Student: The target is a glutathione-dependent peroxiredoxin from Rhodospirillales, and the binder is a nanobody. Both chains are numbered sequentially from their first residue.
Target: MRGRGDKVPEVTFRLRCDGQWLEKSSAELFQGRTVVVFAVPGAFSSACSGRHLPGYVALARNIKRMGIDEIFCIAVNDAFVMNAWARDQGVEDEVTLLPDGNGDFTRAMGMLVDKSRLGFGQRSWRYSMVVRDGVIARIFVEDRDGGEDPFAVSDAITLLDHLDEEAAVAAAG
Starting binder: QVQLVESGGGLVQAEGSLRLSCLVSGDISDIYIIGWYRQAPGKQREFVARILGEDRTRYADSVRGRFTISKDNSKKTLYLQMGSLQPEDTAVYYCRLLSDEPYWGQGTQVTVSS

Co-folded model of the target and the binder:
């Protein structure tokens, strides 16, 4: 499992924009930038649609004002599903949804989990992270012993709290 | 024009107690994070306790079990109940609020004598 100090996986995401396929590499998404990533077990699922994505959408401006260039939501879903989900949730430019439909990024992060019992196949464990120039600066992983789908530390306000604490300490010197 | 005014600091003997207050005034939007920081002479400012959103609390390890943070939304006041005070708790205590913008109070001095 990748963690603080590790580089993010080098993969290519396949997006669907305006009826066209578009590829974005990890380098294009992460190099030279400070970004927040949160990962969810899947688009349209109850906690993802009801709490996780809405939280990051609501706090996106506050997070970005802390020096975050972009906020990415990663799920093991294809681009058509992710696009439909963005529309359903009313997401515009607050969060960029990244389809990891083959699970390449999620597997390399060590975050693949088997959700076959629910009929979902392989999905992402729930986590969030701050990534600076492709290196994981901080990661919040839900407790693997916390049940089937815990949601306690990867939420947007926990992430914002972390960023604000860094800013408060830096201002003091 | 948001203002944070701390009060309740002072001189107290070791093992004593103090209650700090922070009155929030002015036109503020939603408050996402509100809490207490402290700075001892010659040291960096450090986190003490925070309330995230409505009711989630976090404490620095050095104060867990001894300090209690709370708020009264109707009075627009944040509190820090400090118990079992020790000389190392001596510091200027600052209220901090994060809304659309961050705000700091002026600080209140807490001095714990042995």
């Amino acid at each position: 499992m990748r963690g603080r100090g590790d580089k993010v996986p080098e993969v290519t995401f396949r997006l669907r924009c305006d009826g066209q396929w578009l590829e974005k590499s990890s380098a294009e998404l992460f190099q030279g930038r400070t970004v927040v990533v949160f990962a969810v077990p899947g688009a349209f699922s109850s906690a993802c649609s009801g709490r996780h994505l809405p939280g990051y959408v609501a706090l996106a401006r506050n997070i970005k004002r802390m020096g975050i260039d972009e906020i990415f939501c990663i799920a093991v879903n294809d681009a058509f599903v992710m696009n439909a989900w963005a529309r359903d949730q009313g997401v515009e430019d607050e969060v960029t949804l990244l389809p990891d439909g083959n699970g390449d990024f999620t597997r390399a992060m060590g975050m693949l989990v088997d959700k076959s019992r629910l009929g979902f196949g392989q999905r992402s464990w729930r986590y969030s992270m701050v990534v600076r120039d492709g290196v994981i600066a901080r990661i919040f992983v839900e407790d693997r012993d916390g049940g089937e789908d815990p949601f306690a530390v990867s939420d947007a306000i926990t992430l914002l709290d972390h960023l604000d604490e860094e800013a408060a300490v830096a201002a003091a010197g | 024009q948001v203002q944070l005014v701390e009060s309740g600091g002072g001189l107290v003997q070791a093992e004593g107690s103090l209650r700090l207050s922070c009155l929030v005034s002015g036109d503020i939007s939603d408050i996402y994070i509100i809490g207490w920081y402290r700075q001892a002479p010659g040291k960096q400012r450090e986190f003490v306790a925070r309330i995230l959103g409505e009711d989630r609390t976090r404490y620095a390890d050095s104060v867990r079990g001894r300090f209690t943070i709370s708020k009264d939304n109707s009075k627009k006041t944040l509190y820090l109940q400090m118990g079992s005070l020790q000389p190392e708790d001596t510091a200027v205590y600052y209220c901090r609020l994060l809304s659309d913008e961050p705000y700091w109070g002026q600080g209140t001095q807490v001095t714990v004598s042995s």
Where does the binder sit?

Tutor: On a largely acidic helical surface. Structures and binding outcomes here all come from computation; none is a laboratory measurement. In the starting model, the binder's Arg50, Arg56 and Arg58 (CDR2) and Arg96 (CDR3) form salt bridges with target acids: Asp161 and Asp164 for Arg50, Asp155 for Arg56, Asp161 for Arg58, Asp164 for Arg96. Binder Ile33 (CDR1), Leu52 (CDR2) and Leu98 (CDR3) cover greasier ground around target Ile157, Leu160 and Met66. Tyr32 (CDR1) lies against Leu59 and Asn62, while framework residues Tyr37, Arg45, Phe47 and Trp104 line the edge near Glu165, Ala168 and Ala172.

Student: The first round pairs two CDR2 substitutions, glycine 53 to glutamate and arginine 56 to asparagine. Do they impair binding?

Tutor: Yes, predicted binding is impaired, and the starting design stays the incumbent. Arg56 had a salt bridge with target Asp155 and a hydrogen bond to Thr158; Gly53 only grazed Ile157. The variant's own pose is uncertain, but asparagine has no charge to offer Asp155, and glutamate adds a negative one nearby, which probably hurts.

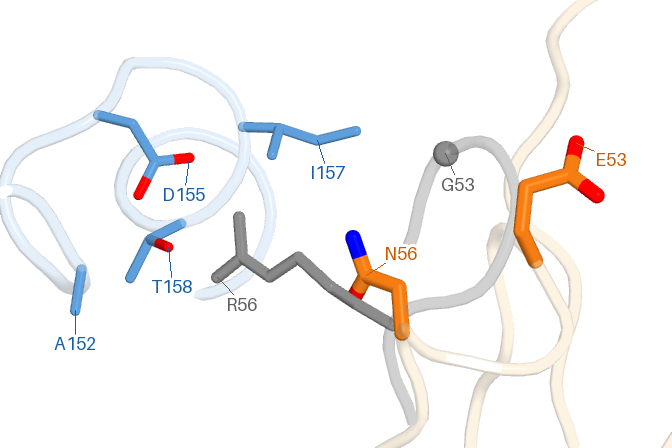
Arginine 56 to asparagine and glycine 53 to glutamate, new side chains orange and old ones gray, laid onto the earlier pose beside the target's Ala152, Asp155, Ile157 and Thr158 in blue. The close-ups each come from a single predicted structure, whose polar contacts are dashed; the text counts only contacts that most of the models share.

Student: Rate this CDR3 trio on the incumbent: serine 99 to glutamine, aspartate 100 to tyrosine and glutamate 101 to glycine.

Tutor: Harmful, most likely; the incumbent stands. Ser99 and Asp100 used their backbones to hydrogen-bond target Asn62 and Arg65, and Glu101 lay at the fringe of Arg65. The new contacts can't be read reliably. Losing the acid at 100, close to a target arginine, may contribute, but the three changes can't be separated.

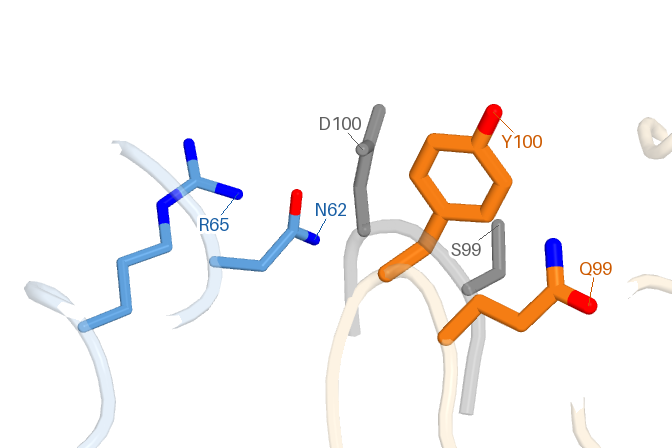
Aspartate 100 to tyrosine and serine 99 to glutamine, laid onto the earlier pose near target Asn62 and Arg65.

Student: I'm planning to introduce glycine 53 to alanine with arginine 56 to tyrosine, both in CDR2. What happens to binding?

Tutor: It is predicted to decrease, so the incumbent is unchanged. Arg56 again gives up its modelled salt bridge with Asp155 and its hydrogen bond to Thr158. Tyrosine is large and polar but uncharged, so it likely can't replace the attraction to Asp155. Alanine's share is unknown, and the model doesn't settle where either new side chain goes.

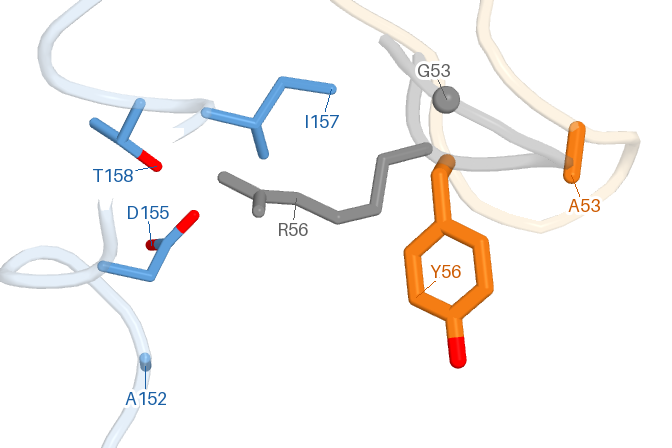
Arginine 56 to tyrosine and glycine 53 to alanine, laid onto the earlier pose near target Ala152, Asp155, Ile157 and Thr158.

Student: How is binding affected by arginine 50 to threonine plus arginine 58 to histidine, again in CDR2?

Tutor: Negatively, by prediction, and the incumbent holds. Arg50 bridged target Asp161 and Asp164, and Arg58 bridged Asp161 too. Threonine is neutral and histidine is mostly uncharged at neutral pH, so the likely cost is positive charge facing an acidic helix. The variant's contacts remain unclear.

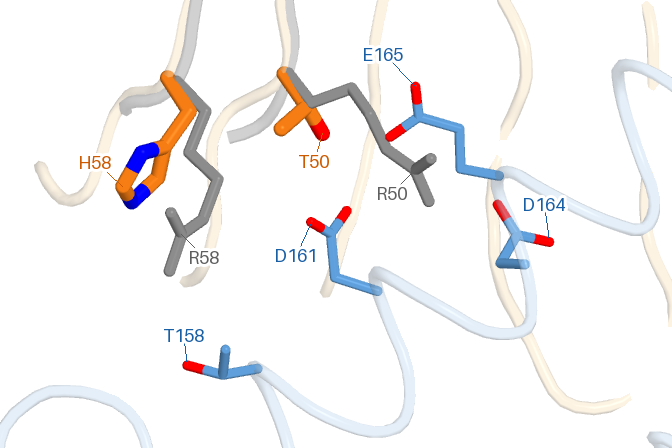
Arginine 58 to histidine and arginine 50 to threonine, laid onto the earlier pose near target Thr158, Asp161, Asp164 and Glu165.

Student: Is the variant with arginine 56 to tyrosine in CDR2 and leucine 98 to phenylalanine in CDR3 going to bind the target worse?

Tutor: Yes, worse, according to the prediction; the incumbent remains. Arg56 served Asp155 and Thr158, while Leu98 nestled against target Met66, Leu160 and Asp164. Tyrosine's missing charge is again a plausible reason. Phenylalanine stays hydrophobic but is bulkier, and its effect can't be isolated here.

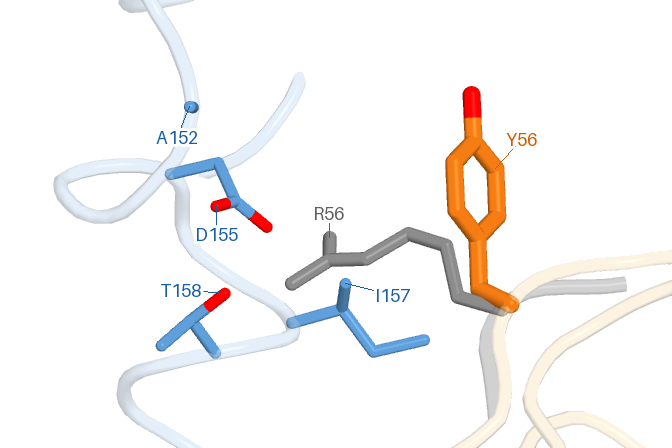
Arginine 56 to tyrosine, laid onto the earlier pose near target Ala152, Asp155, Ile157 and Thr158.

Student: Next, tyrosine 32 to leucine in CDR1 and arginine 50 to phenylalanine in CDR2. Do these impair binding?

Tutor: Yes, the prediction is weaker binding, and the incumbent is kept. Tyr32 rested on target Leu59 and Asn62; Arg50 paired with Asp161 and Asp164. Phenylalanine puts an uncharged ring where a positive charge met two acids, a likely penalty. Whether leucine at 32 matters is left open.

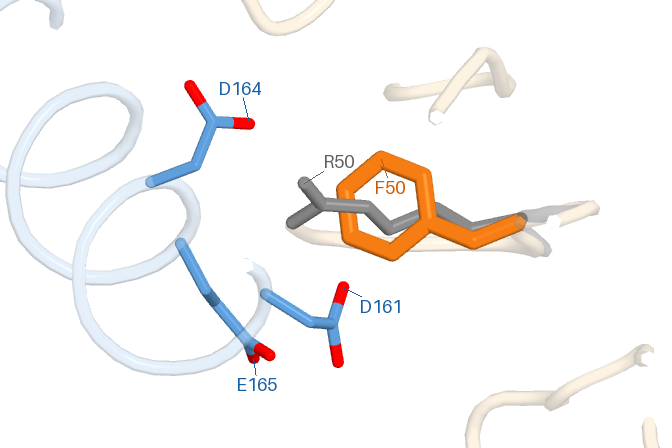
Arginine 50 to phenylalanine, laid onto the earlier pose near target Asp161, Asp164 and Glu165.

Student: Rate tyrosine 32 to arginine in CDR1 with aspartate 100 to arginine in CDR3.

Tutor: Harmful, most likely, so the incumbent carries on. Tyr32 covered Leu59 and Asn62, and the backbone of Asp100 hydrogen-bonded target Arg65. No dependable new contacts emerge. Arginine 100 would bring positive charge towards a target region that already holds Arg65, so repulsion is a reasonable suspicion.

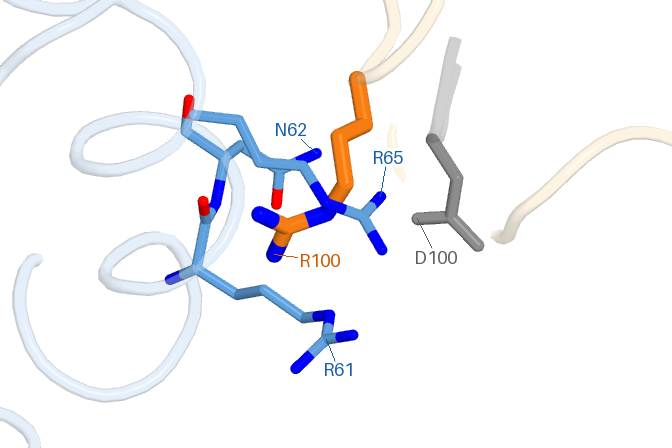
Aspartate 100 to arginine, laid onto the earlier pose near target Arg61, Asn62 and Arg65.

Student: I'm planning isoleucine 33 to methionine in CDR1 and glutamate 54 to aspartate in CDR2. What happens to binding?

Tutor: It is predicted to increase by a large margin, and this variant becomes the incumbent. Met33 keeps Ile33's contacts with target Leu160 and Asp161. Glu54 had no lasting contact; Asp54 now touches Ile157, though its negative charge sits near that of Asp155. Binder Arg58 also gains a salt bridge with Glu165. That extra pairing may help, but the contacts don't clearly explain so large a gain, or which substitution drives it.

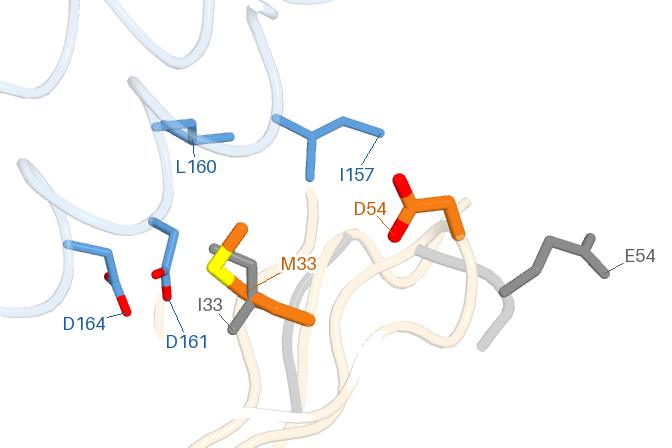
Isoleucine 33 to methionine and glutamate 54 to aspartate, near target Ile157, Leu160, Asp161 and Asp164.

Student: How is binding affected when that incumbent takes leucine 98 to phenylalanine and aspartate 100 to alanine, both in CDR3?

Tutor: Negatively, and the predicted drop is large; the incumbent stays. Leu98 filled a patch formed by Met66, Leu160 and Asp164, and Asp100 held Arg65 through its backbone. Phenylalanine's extra bulk may suit that patch poorly, but alanine at 100 changes too, and the variant's pose is unsure.

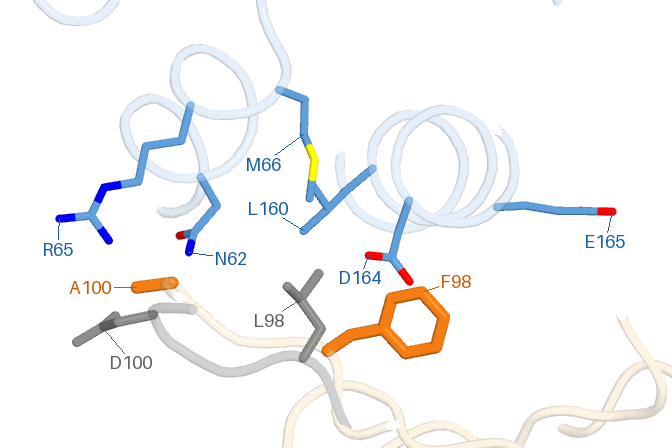
Leucine 98 to phenylalanine and aspartate 100 to alanine, laid onto the earlier pose near target Asn62, Arg65, Met66, Leu160, Asp164 and Glu165.

Student: Is the variant with arginine 58 to leucine in CDR2 and serine 99 to glycine in CDR3 going to bind worse?

Tutor: Yes, far worse by prediction, so the incumbent is retained. Arg58 had salt bridges with both Asp161 and Glu165, and Ser99 a backbone hydrogen bond to Asn62. Leucine can't pair with acids, which probably accounts for some of the loss. Glycine's part is unresolved, as are the new contacts.

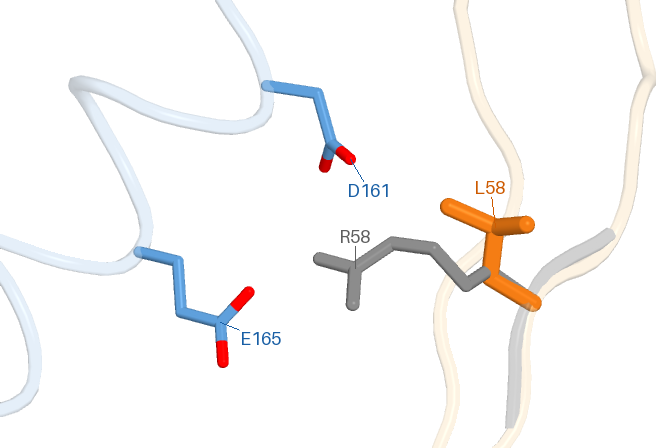
Arginine 58 to leucine, laid onto the earlier pose near target Asp161 and Glu165.

Student: Does methionine 33 to isoleucine in CDR1, with leucine 52 to isoleucine in CDR2, impair binding?

Tutor: Yes, severely, the model predicts; the incumbent keeps its place. Yet both isoleucines retain the old contacts: residue 33 with Leu160 and Asp161, residue 52 with Ile157 and Asp161. The changes lie nearby, where Asp54 moves off Ile157 and away from Asp155, and Arg56 loses its hydrogen bond to the backbone of Ala152. That lost bond may matter, but it hardly explains the size of the drop.

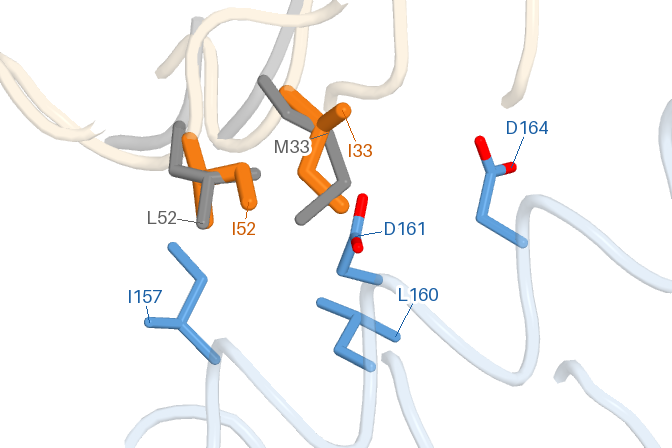
Methionine 33 to isoleucine and leucine 52 to isoleucine, near target Ile157, Leu160, Asp161 and Asp164.

Student: Rate arginine 56 to serine in CDR2 with glutamate 101 to tyrosine in CDR3.

Tutor: Harmful, most likely, and strongly so; the incumbent is untouched. Arg56 joined Asp155 by a salt bridge and hydrogen-bonded both Thr158 and the backbone of Ala152. Serine is short and neutral, so it probably can't do all that. Glu101 sat only at the edge of Arg65, and tyrosine's effect there can't be told apart.

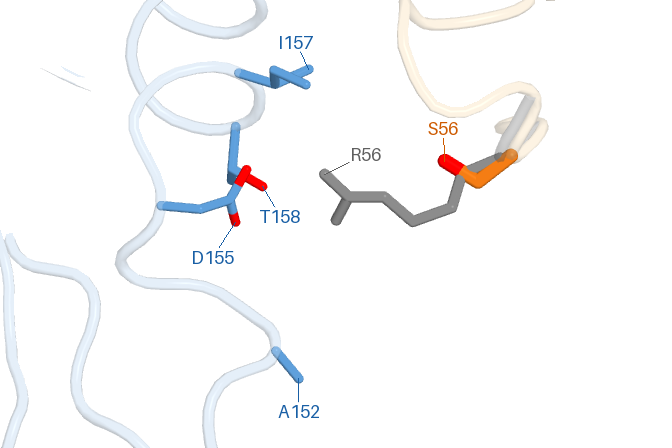
Arginine 56 to serine, laid onto the earlier pose near target Ala152, Asp155, Ile157 and Thr158.

Student: I'm planning leucine 52 to threonine in CDR2 and serine 99 to threonine in CDR3. What happens to binding?

Tutor: It is predicted to increase, and the variant becomes the incumbent. Thr52 still meets Ile157 but leaves Asp161, which Arg50 now lies against. There are losses: Arg50's salt bridge with Asp164, residue 99's backbone hydrogen bond to Asn62, and Asp54's contact with Ile157. Asp54 also moves away from Asp155, easing a like-charge clash, which may help. On balance the contacts don't fully account for the gain.

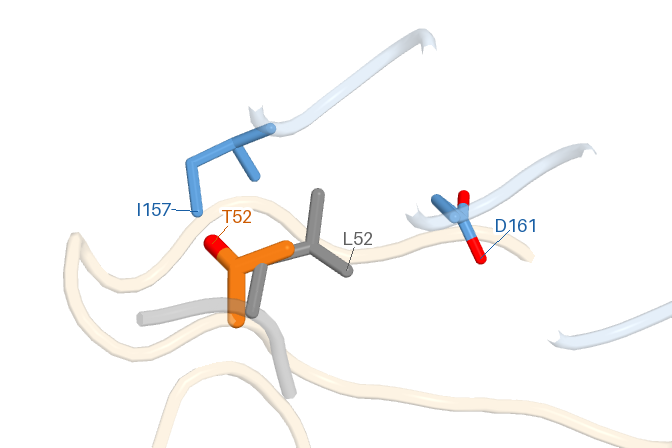
Leucine 52 to threonine, near target Ile157 and Asp161.

Student: How is binding affected by glycine 53 to isoleucine in CDR2, with threonine 99 to serine and glutamate 101 to leucine in CDR3?

Tutor: Positively, by prediction, and this is the new incumbent. Ile53 now covers target Ile157, where glycine had nothing settled; that added hydrophobic contact is the likeliest help. Ser99 stays at the margin of Asn62, as Thr99 did. Leu101 gives up a salt bridge with Arg65, evidently an affordable loss in this combination. Elsewhere, Met33 reaches Asp164 and Arg56 regains the backbone of Ala152, though Asp54 is again near Asp155.

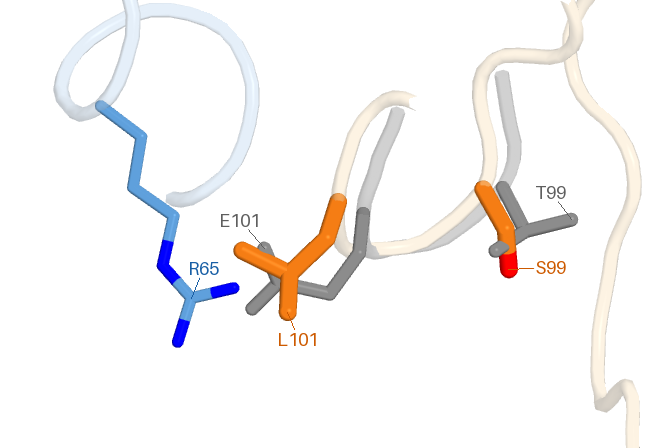
Glutamate 101 to leucine and threonine 99 to serine, near target Arg65.

Student: Is the variant with threonine 52 to leucine and isoleucine 53 to glycine in CDR2, plus leucine 101 to glycine in CDR3, going to bind worse?

Tutor: Yes, far worse by prediction, so the incumbent stays. Leu52 actually adds contact with Asp161 while keeping Ile157. But Gly53 leaves Ile157 nearly uncovered, Gly101 loses touch with the target, and Met33 lets go of Asp164. Lost hydrophobic cover at 53 is a sensible partial reason, with the three changes still entangled.

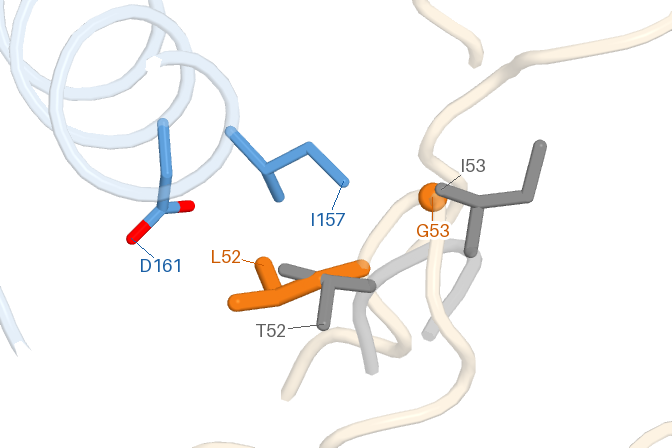
Threonine 52 to leucine and isoleucine 53 to glycine, near target Ile157 and Asp161.

Student: Does methionine 33 to leucine in CDR1, with arginine 50 to lysine in CDR2, impair binding?

Tutor: No; predicted binding is left about intact, and the incumbent is kept. Leu33 holds the same three residues, Leu160, Asp161 and Asp164. Lys50 keeps the salt bridge with Asp161, adds one with Asp164, and hydrogen-bonds the backbone of Asp161. Both swaps preserve character, hydrophobic at 33 and positive at 50, which probably explains the even result.

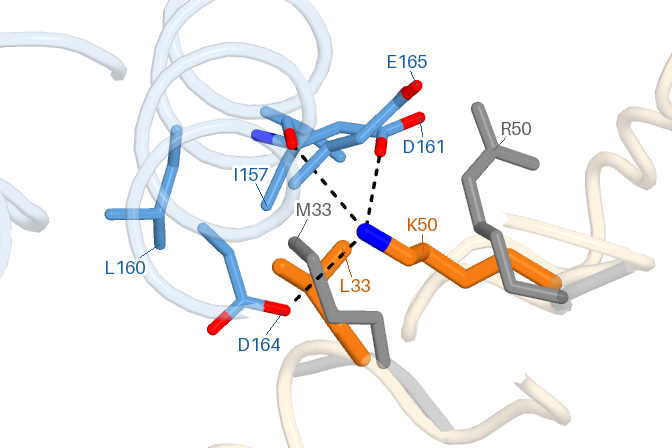
Methionine 33 to leucine and arginine 50 to lysine, near target Ile157, Leu160, Asp161, Asp164 and Glu165.

Student: Which design is best overall?

Tutor: The one carrying isoleucine 53 and leucine 101. It is predicted to bind far better than the start, with a confidently modelled interface. It differs from the start by methionine 33, threonine 52, isoleucine 53, aspartate 54 and leucine 101; residue 99 is serine again.
Final binder: QVQLVESGGGLVQAEGSLRLSCLVSGDISDIYMIGWYRQAPGKQREFVARITIDDRTRYADSVRGRFTISKDNSKKTLYLQMGSLQPEDTAVYYCRLLSDLPYWGQGTQVTVSS

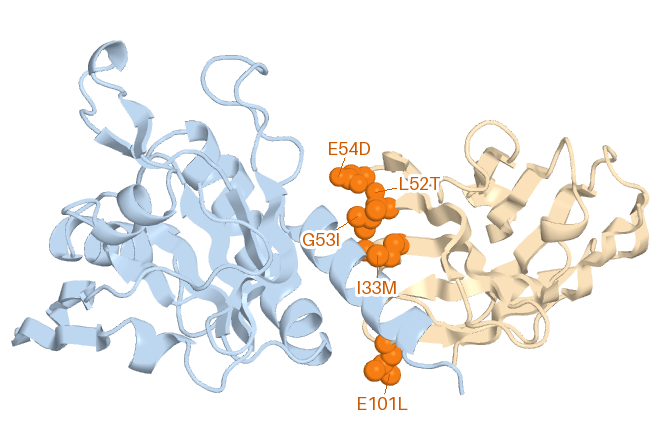
The whole final complex, target pale blue and binder pale orange, with the side chains that differ from the start as orange spheres.

Student: So what does this target want from a binder?

Tutor: Above all, the predictions favor positive charge against its acidic helix. Keep arginine at 56 and 58: every replacement tried there falls in a losing combination. Position 50 wants arginine or lysine, since threonine and phenylalanine both appear in losing pairs. Arg96, never varied, bridges Asp164 in the final model.

Around Ile157 and Leu160, use fitted hydrophobic contact. Methionine or leucine serves at 33, with isoleucine looking poorer; isoleucine suits 53, and threonine looks better than leucine at 52. Keep leucine at 98, because phenylalanine loses in both pairings. Near Arg65, retain Asp100, whose three replacements all lose, while 101 tolerates leucine but fares badly in combinations with glycine or tyrosine. Tyr32 is also worth keeping, and serine is a safe choice at 99.

Avoid neutral side chains in place of the CDR2 arginines, and added positive charge near Arg65. Most substitutions are tested together, so treat the verdicts on single positions as leads rather than proof.